# Mutating an antibody Fv against a bacterial AMP-binding enzyme

The target is a bacterial AMP-binding enzyme, possibly just one domain of it. The site spans two helices, the edge of a strand and neighbouring loops, mixing hydrophobic and charged residues.

Target: MKIRGFRIELGEIEACLLAAPGVREAAVVARHGQLVGYVVADDEALLAPLRERLQAQLPDYMVPARLMRLERMPLTPNRKLDRKALPEPQLQVRVREHV

Starting Fv: VH: EVQLQESGPSLVKPSQTLSLTCSVTGDSITSGLWSWIRKFPGNKLEYMGYISSRGYTRYHPSLKSRISITRDTSKNQYYLQLNSVTTEDTATYYCARNGDGYWGQGTSVTVSS VL: DIVLTQSPATLSVTPGDSVSLSCRASQSVGLFLHWYQQKSHESPRLLIKYASILNSGIPSRFSGSGSGTDFTLSINSVETEDFGMYFCQQDLSKAWTFGGGTKLEIK

Backbone model:
Amino acid sequence: MKIRGFRIELGEIEACLLAAPGVREAAVVARHGQLVGYVVADDEALLAPLRERLQAQLPDYMVPARLMRLERMPLTPNRKLDRKALPEPQLQVRVREHV
Amino acid sequence: EVQLQESGPSLVKPSQTLSLTCSVTGDSITSGLWSWIRKFPGNKLEYMGYISSRGYTRYHPSLKSRISITRDTSKNQYYLQLNSVTTEDTATYYCARNGDGYWGQGTSVTVSS
Amino acid sequence: DIVLTQSPATLSVTPGDSVSLSCRASQSVGLFLHWYQQKSHESPRLLIKYASILNSGIPSRFSGSGSGTDFTLSINSVETEDFGMYFCQQDLSKAWTFGGGTKLEIK
């Protein structure tokens, strides 16, 4: 996928999220020219560390603008991820800096 | 309940390729992140690399020239290939699902003439 | 690679003692330090994630603290089932690393 002339491998971003303890599922999509990340994770408190880790491991243009926790991933009838059913982030979520 | 089981040879000659299989039950390897880790004599652990739900791979830099992790989603298996082995590759090899602590029992591999 | 140094290498205790295990990183890993336990003939299991968060199903006698370069795993009132190896692991960098381990053994 290309965003603003950069080739972006969404799977690399998803793998970075999935690699974190407490993350069970991850999906990254492009919406309105921005990357949005979704995770099924143990606790909402994991979102700030996850963003910090992404920033440490990925180039700036690969870090999702928004990161959102879901209770479960939406599935199609064929039990595949339904990317169209992923919720729209209404608010920009600011991830706290790691102290 | 996720279960992982390693299989492959217990003895490999130097300069050959080590090939291991991880058979996964209880979940699809198209969900999550699937790793290989090894434990050397003396209890030193080394993270070798992973393959993700979408097939993206990442390898430890020290192994990057010799390692390949692949999968067969129809068999729900993923694989380790380690080329050009030496006696320093003697270890117990684990497959694991990252993030939630499901590890296989491990398989002992000796590299010897 | 970020080197994780665990001390002591071996810790001999009587059940009921409270103990602390140290892990030091060669450079800051922030909160991205995790603790694993491996008992004899078992696979490793995750105890503590993000320096201080207890993993699901882990007894509350385990706790973790620290950030940056200095981290501690504490066991309040060691039980006989706690003997085994303890490893710290960092995943901030792309090259994930483990510490050399601390063996917790019965005195």

All structures and outcomes here are computed predictions, untested in the lab. Numbering is sequential along each chain. Antibody residues are marked VH or VL, and unmarked residues belong to the target. Each mutant is built on and compared with the current lead, initially the starting Fv.

## Mutant 1

We begin with VH G32S, VL F32Y and VL K94G. The glycine grazes L18 and R24, the phenylalanine lies against P49, E52 and R53, and the lysine brushes E12 and Q57.

The combination is predicted to be strongly deleterious. Serine and tyrosine add hydrogen bonds to the target backbone, while VL G94 has no lasting contact. Those new bonds leave so large a drop unexplained.

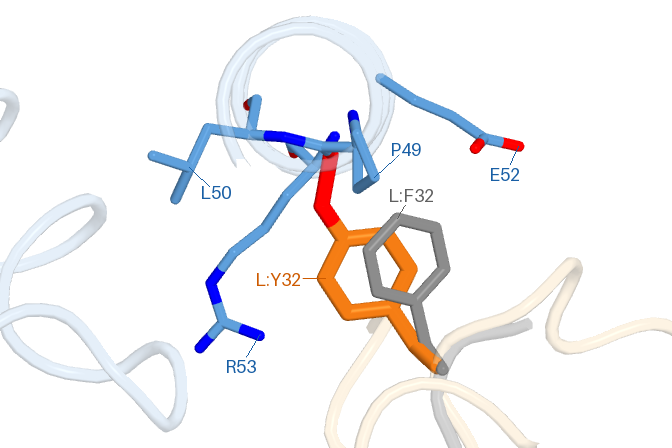
VL F32Y beside P49, L50, E52 and R53, with the old side chain gray, the new one orange and target residues blue. Throughout, dashed lines are the polar contacts of just the one model drawn; some don't hold up in repeat predictions, and the text doesn't count them.

## Mutant 2

Next come VH G32F, VH Y56N and VL W96F. The glycine skims L18 and R24, the CDR-H2 tyrosine covers G11 and E12, and the CDR-L3 tryptophan rests on A19.

Predicted binding is essentially unchanged. VH F32 engages R24, VH N56 keeps only G11, and VL F96 still meets A19. Gains and losses may cancel.

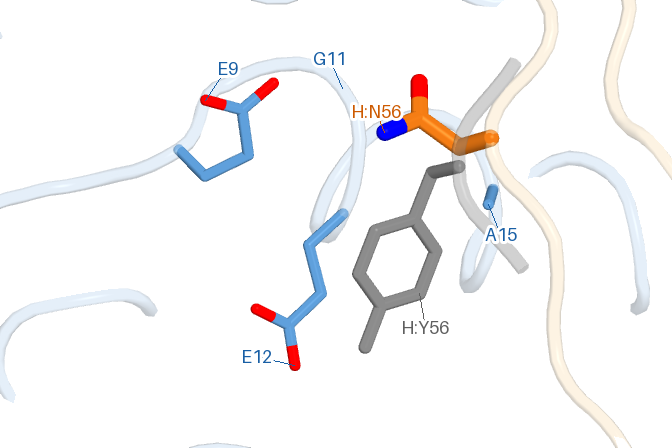
VH Y56N with E9, G11, E12 and A15.

## Mutant 3

VH Y56K alone replaces the ring over G11 and E12.

This is predicted to weaken binding. Lysine only grazes E9, and VH S52 loses A15, although VH R97 gains a backbone bond at R24. Despite the nearby glutamates, flexible positive charge seems a poor substitute for packing against this helix.

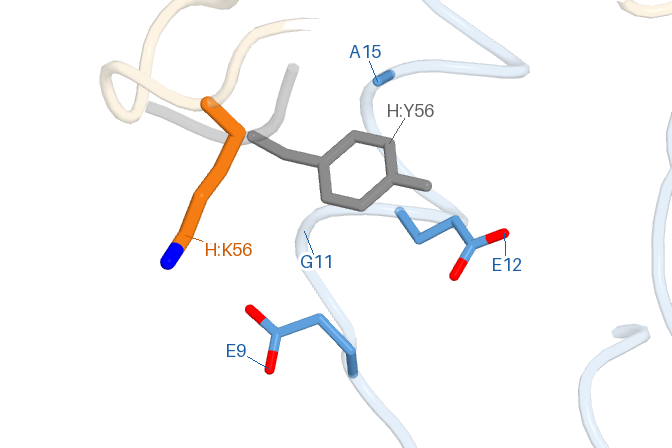
VH Y56K near E9, G11, E12 and A15.

## Mutant 4

Here VH Y50E and VH S52L change residues touching A15. VL F32K replaces the ring against P49, E52 and R53, and VL L92N the leucine on A56.

The set is predicted to destabilize the complex severely, and no reliable binding mode emerges. Putting charges where aromatic rings packed is a plausible cause.

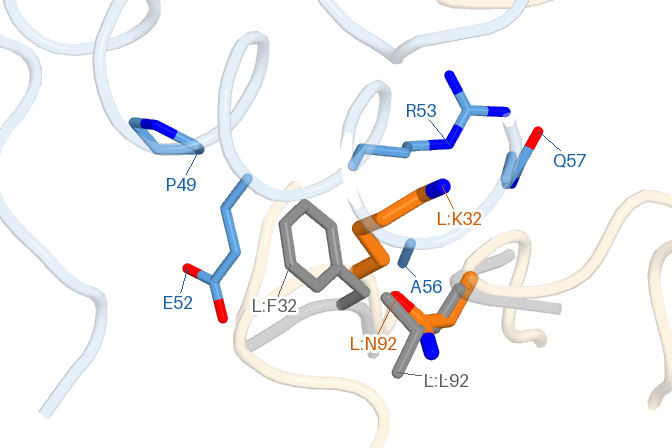
VL F32K and L92N overlaid on the lead's pose, with P49, E52, R53, A56 and Q57.

## Mutant 5

VH R54G and VL D91G replace residues salt-bridged to E14 and R53, respectively. VL Y50V changes a tyrosine that contacts P21, L46 and P49 and hydrogen-bonds to the P21 backbone.

Predicted binding is reduced. Both salt bridges disappear, and valine keeps L46 and P49 but loses P21. The combined losses probably outweigh new packing by VL L31 and I53.

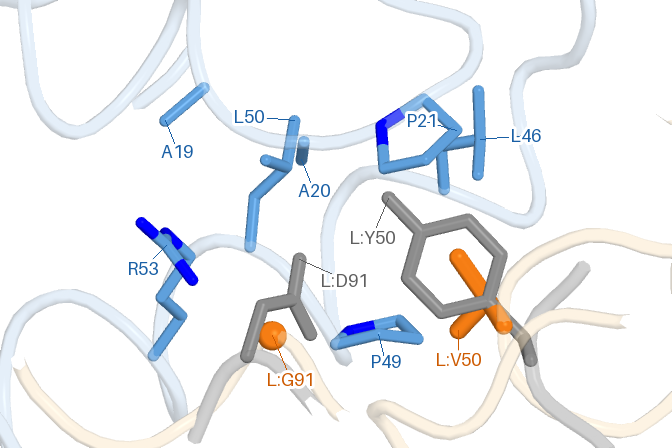
VL Y50V and D91G around A19–P21, L46, P49 and R53.

## Mutant 6

This mutant combines VH S53H, VL L31V and VL Y50I. The serine brushes L18, the leucine has no consistent partner, and the tyrosine spans P21, L46 and P49.

The result is predicted to be neutral. Isoleucine retains only L46, but VL V31 picks up P49, and VH H53 bonds to E14 and packs against L18, perhaps compensating.

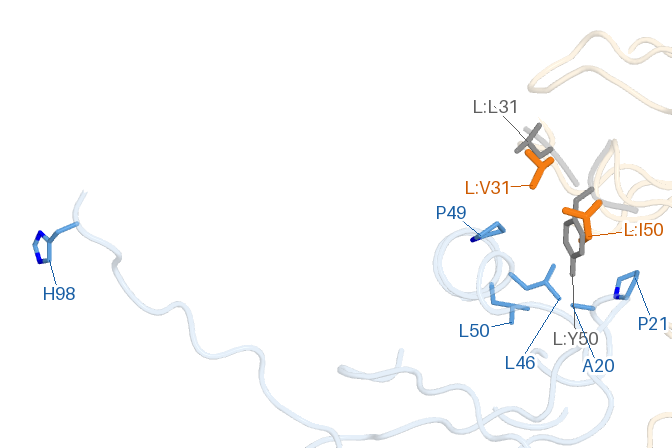
VL Y50I and L31V with P21, L46 and P49.

## Mutant 7

VH Y50D, VH Y56S and VL Y50T replace tyrosines lying on A15, on G11 and E12, and on P21, L46 and P49, respectively.

Together they are predicted to impair binding greatly, with no dependable pose. Small polar residues presumably cannot replace so much aromatic surface.

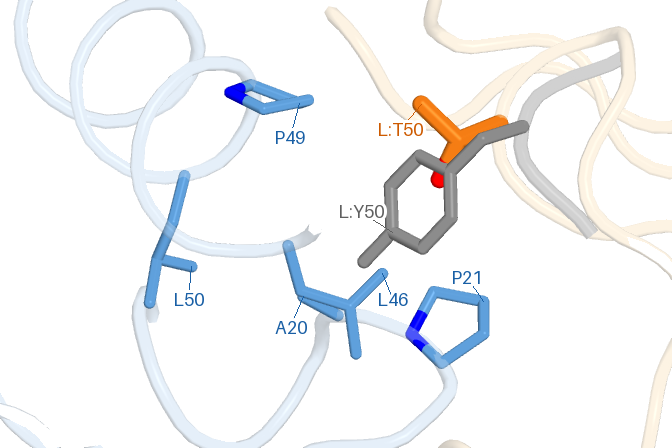
VL Y50T with A20, P21, L46, P49 and L50.

## Mutant 8

The mutations are VH G32F, VH R54V, VL Y50F and VL D91A. The glycine grazes L18 and R24, the arginine pairs with E14, the tyrosine bonds to P21, and the aspartate pairs with R53.

Predicted binding is sharply reduced, and the pose is uncertain. Losing the tyrosine hydroxyl along with both charges may be too much.

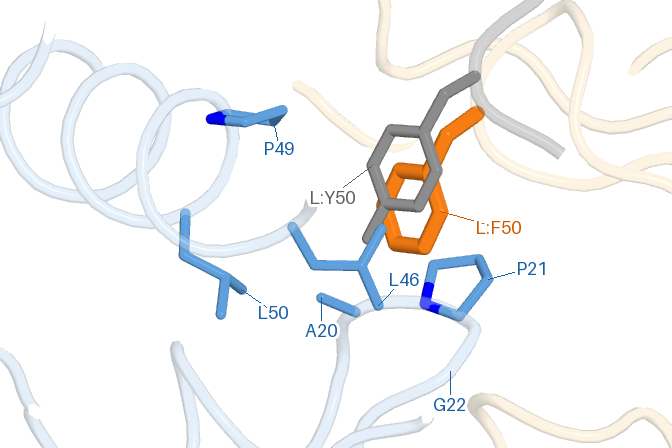
VL Y50F overlaid on the lead's pose, with A20–G22, L46, P49 and L50.

## Mutant 9

VH S52T adds a methyl group to a CDR-H2 serine touching A15.

It is predicted to be beneficial and becomes the current lead. Threonine reaches L18 as well as A15, VL K94 gains a salt bridge with E12, and VH R54 loses its packing on E14. Either the added packing or the surrounding rearrangement could explain the gain.

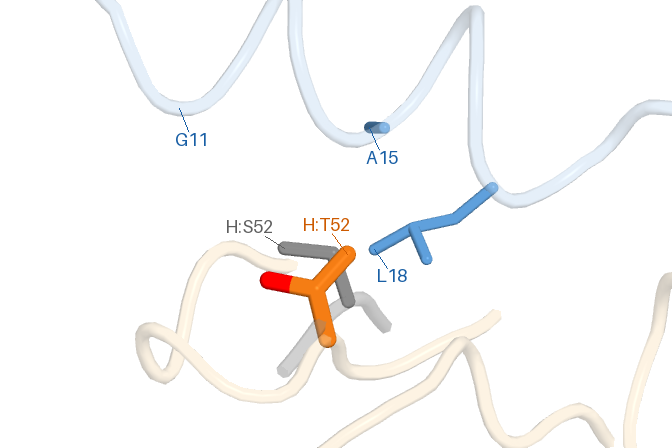
VH S52T with G11, A15 and L18.

## Mutant 10

Now VH I29V, R54S and N98V join VL F32N. The isoleucine has no steady partner, and the arginine pairs with E14 but sits near the like-charged R83. The asparagine touches A19, and the phenylalanine covers P49, E52 and R53.

The set is predicted to strengthen binding, so it is carried forward. VH V98 packs against A19 and VL N32 hydrogen-bonds to the P49 backbone, while VH V29 and S54 make no stable contact. A nonpolar partner for A19 and relief from R83 repulsion may both contribute.

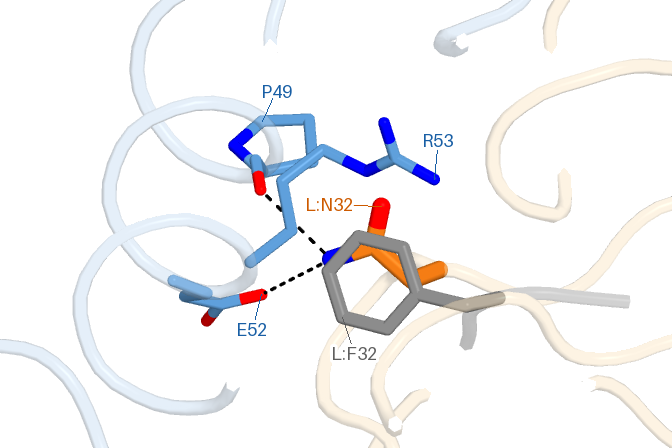
VL F32N with P49, E52 and R53.

## Mutant 11

VH L33I and G99L alter residues touching L18 and A19, and grazing P21 and G22, respectively. VL N32V and D91W replace the hydrogen-bond partners of P49 and R53.

This is predicted to be highly deleterious, leaving no trustworthy pose. Bulky replacements for glycine and aspartate may crowd the target's loop.

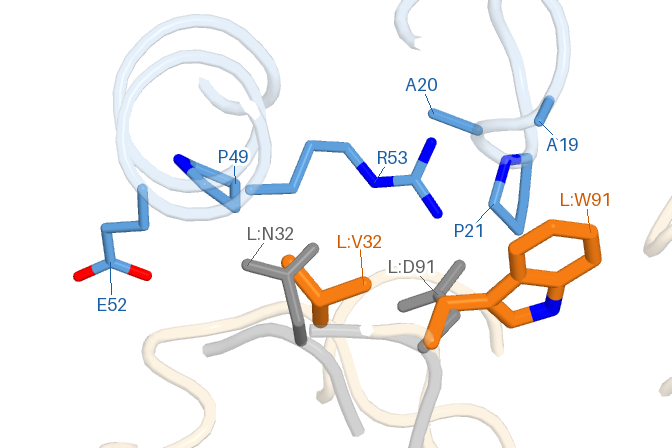
VL D91W and N32V overlaid on the lead's pose, with A19–P21, P49, E52 and R53.

## Mutant 12

VH V98T changes the valine on A19, while VL H34W and Y50T change residues that hold P21.

Predicted binding falls steeply, and the Fv cannot be placed with confidence. Enlarging one wall around P21 while shrinking another probably spoils the fit.

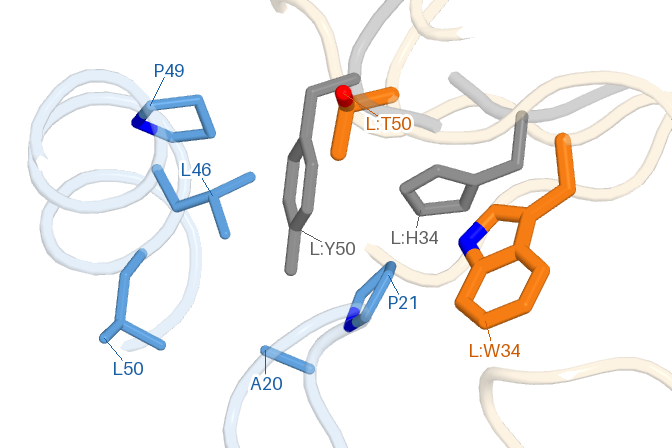
VL Y50T and H34W with A20, P21, L46, P49 and L50.

## Mutant 13

VH R58N and VL D91T replace residues salt-bridged to E12 and R53, respectively. VH G99S changes the CDR-H3 glycine skimming P21 and G22.

The trio is predicted to improve binding and becomes the current lead. VH N58 has no lasting contact, but VH S99 bonds to the G22 backbone and touches R24. VL T91 and VH V98 now meet A20, VL L46 reaches P21, and VL N32 bonds to R53. A closer fit around the loop seems to outweigh the lost salt bridges.

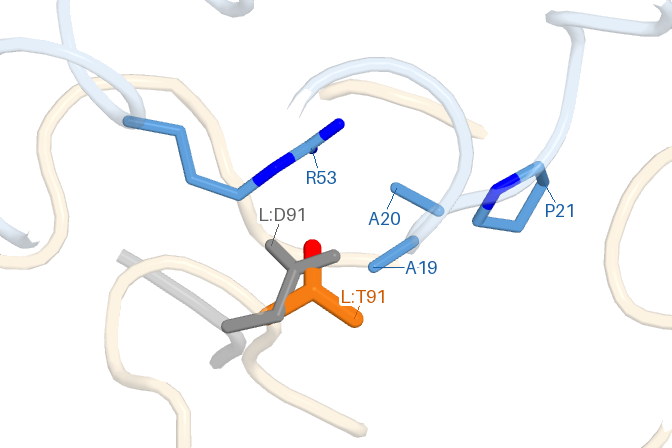
VL D91T with A19, A20, P21 and R53.

## Mutant 14

VH Y50E and VL W96L replace rings resting on A19. VL I53F enlarges a residue brushing D43, A45 and L46.

These mutations are predicted to destabilize the complex substantially. VL F53 packs against A45, but VH E50 only grazes A19 and VL L96 leaves it. Stripping the aromatic cover from A19 is the likely cost.

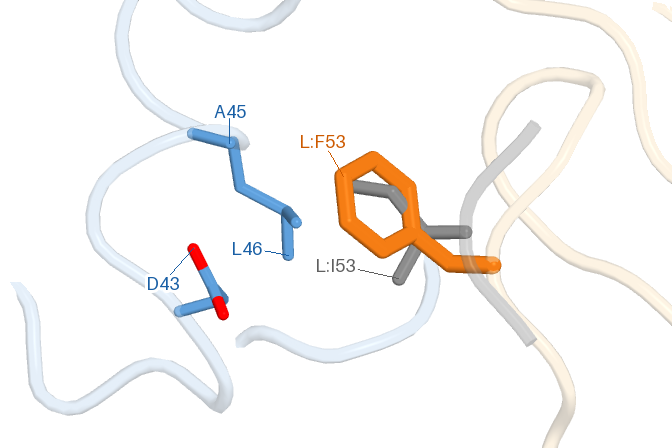
VL I53F with D43, A45 and L46.

## Mutant 15

VH T52A trims the threonine, which in the current lead packs only against A15.

The change is predicted to be neutral, so threonine stays. Alanine hardly reaches A15, but VH Y50 gains that contact, apparently covering for it.

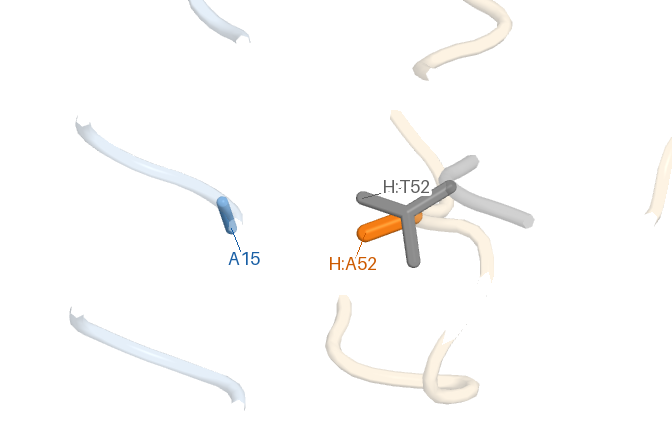
VH T52A beside A15.

## Mutant 16

VH L33M and T52L change residues on L18 and A19, and on A15, respectively. VL N32F replaces the asparagine bonded to P49, E52 and R53, and VL Y50W the tyrosine holding P21.

Predicted binding is reduced. All the new side chains pack more widely, but the asparagine's hydrogen bonds vanish and VH Y50 and V98 lose A19. Extra bulk may displace better interactions.

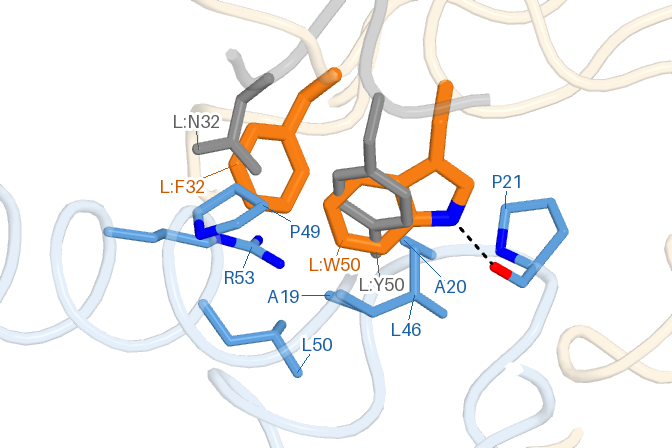
VL Y50W and N32F around A19–P21, L46, P49, L50 and R53.

## What this target wants

Mutant 13 is the best overall, with a confidently modelled interface and predicted binding far better than the start. It carries VH I29V, S52T, R54S, R58N, N98V and G99S, plus VL F32N and D91T.

Final Fv: VH: EVQLQESGPSLVKPSQTLSLTCSVTGDSVTSGLWSWIRKFPGNKLEYMGYITSSGYTNYHPSLKSRISITRDTSKNQYYLQLNSVTTEDTATYYCARVSDGYWGQGTSVTVSS VL: DIVLTQSPATLSVTPGDSVSLSCRASQSVGLNLHWYQQKSHESPRLLIKYASILNSGIPSRFSGSGSGTDFTLSINSVETEDFGMYFCQQTLSKAWTFGGGTKLEIK

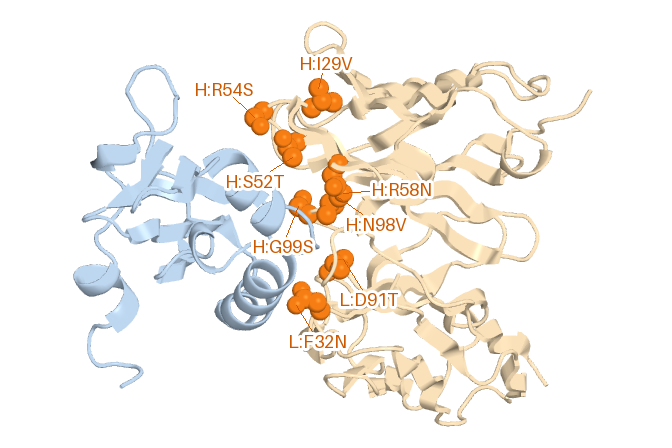
The final complex, with the target pale blue, the Fv pale orange and mutated side chains as orange spheres.

The predictions favor a snug grip on L18 through G22. VH L33, Y50 and V98 and VL W96 give A19 nonpolar cover, while VL H34, L46 and Y50 surround P21. Compact residues suit VH 99 and VL 91 beside this loop. Near A15, VH 52 accepts threonine or alanine, and VH 56 prefers tyrosine to lysine.

Polar contacts complete the modelled interface: VL N32 with P49, E52 and R53, the CDR-L3 backbone with Q57, VL K49 with D42, and VL K94 with E12. The starting salt bridges to E14 and R53 appear dispensable.

The predictions disfavor acidic residues at VH 50, threonine at VL 50 and added bulk around the loop. Those mutations were only tried in combinations, so their individual effects remain inferences.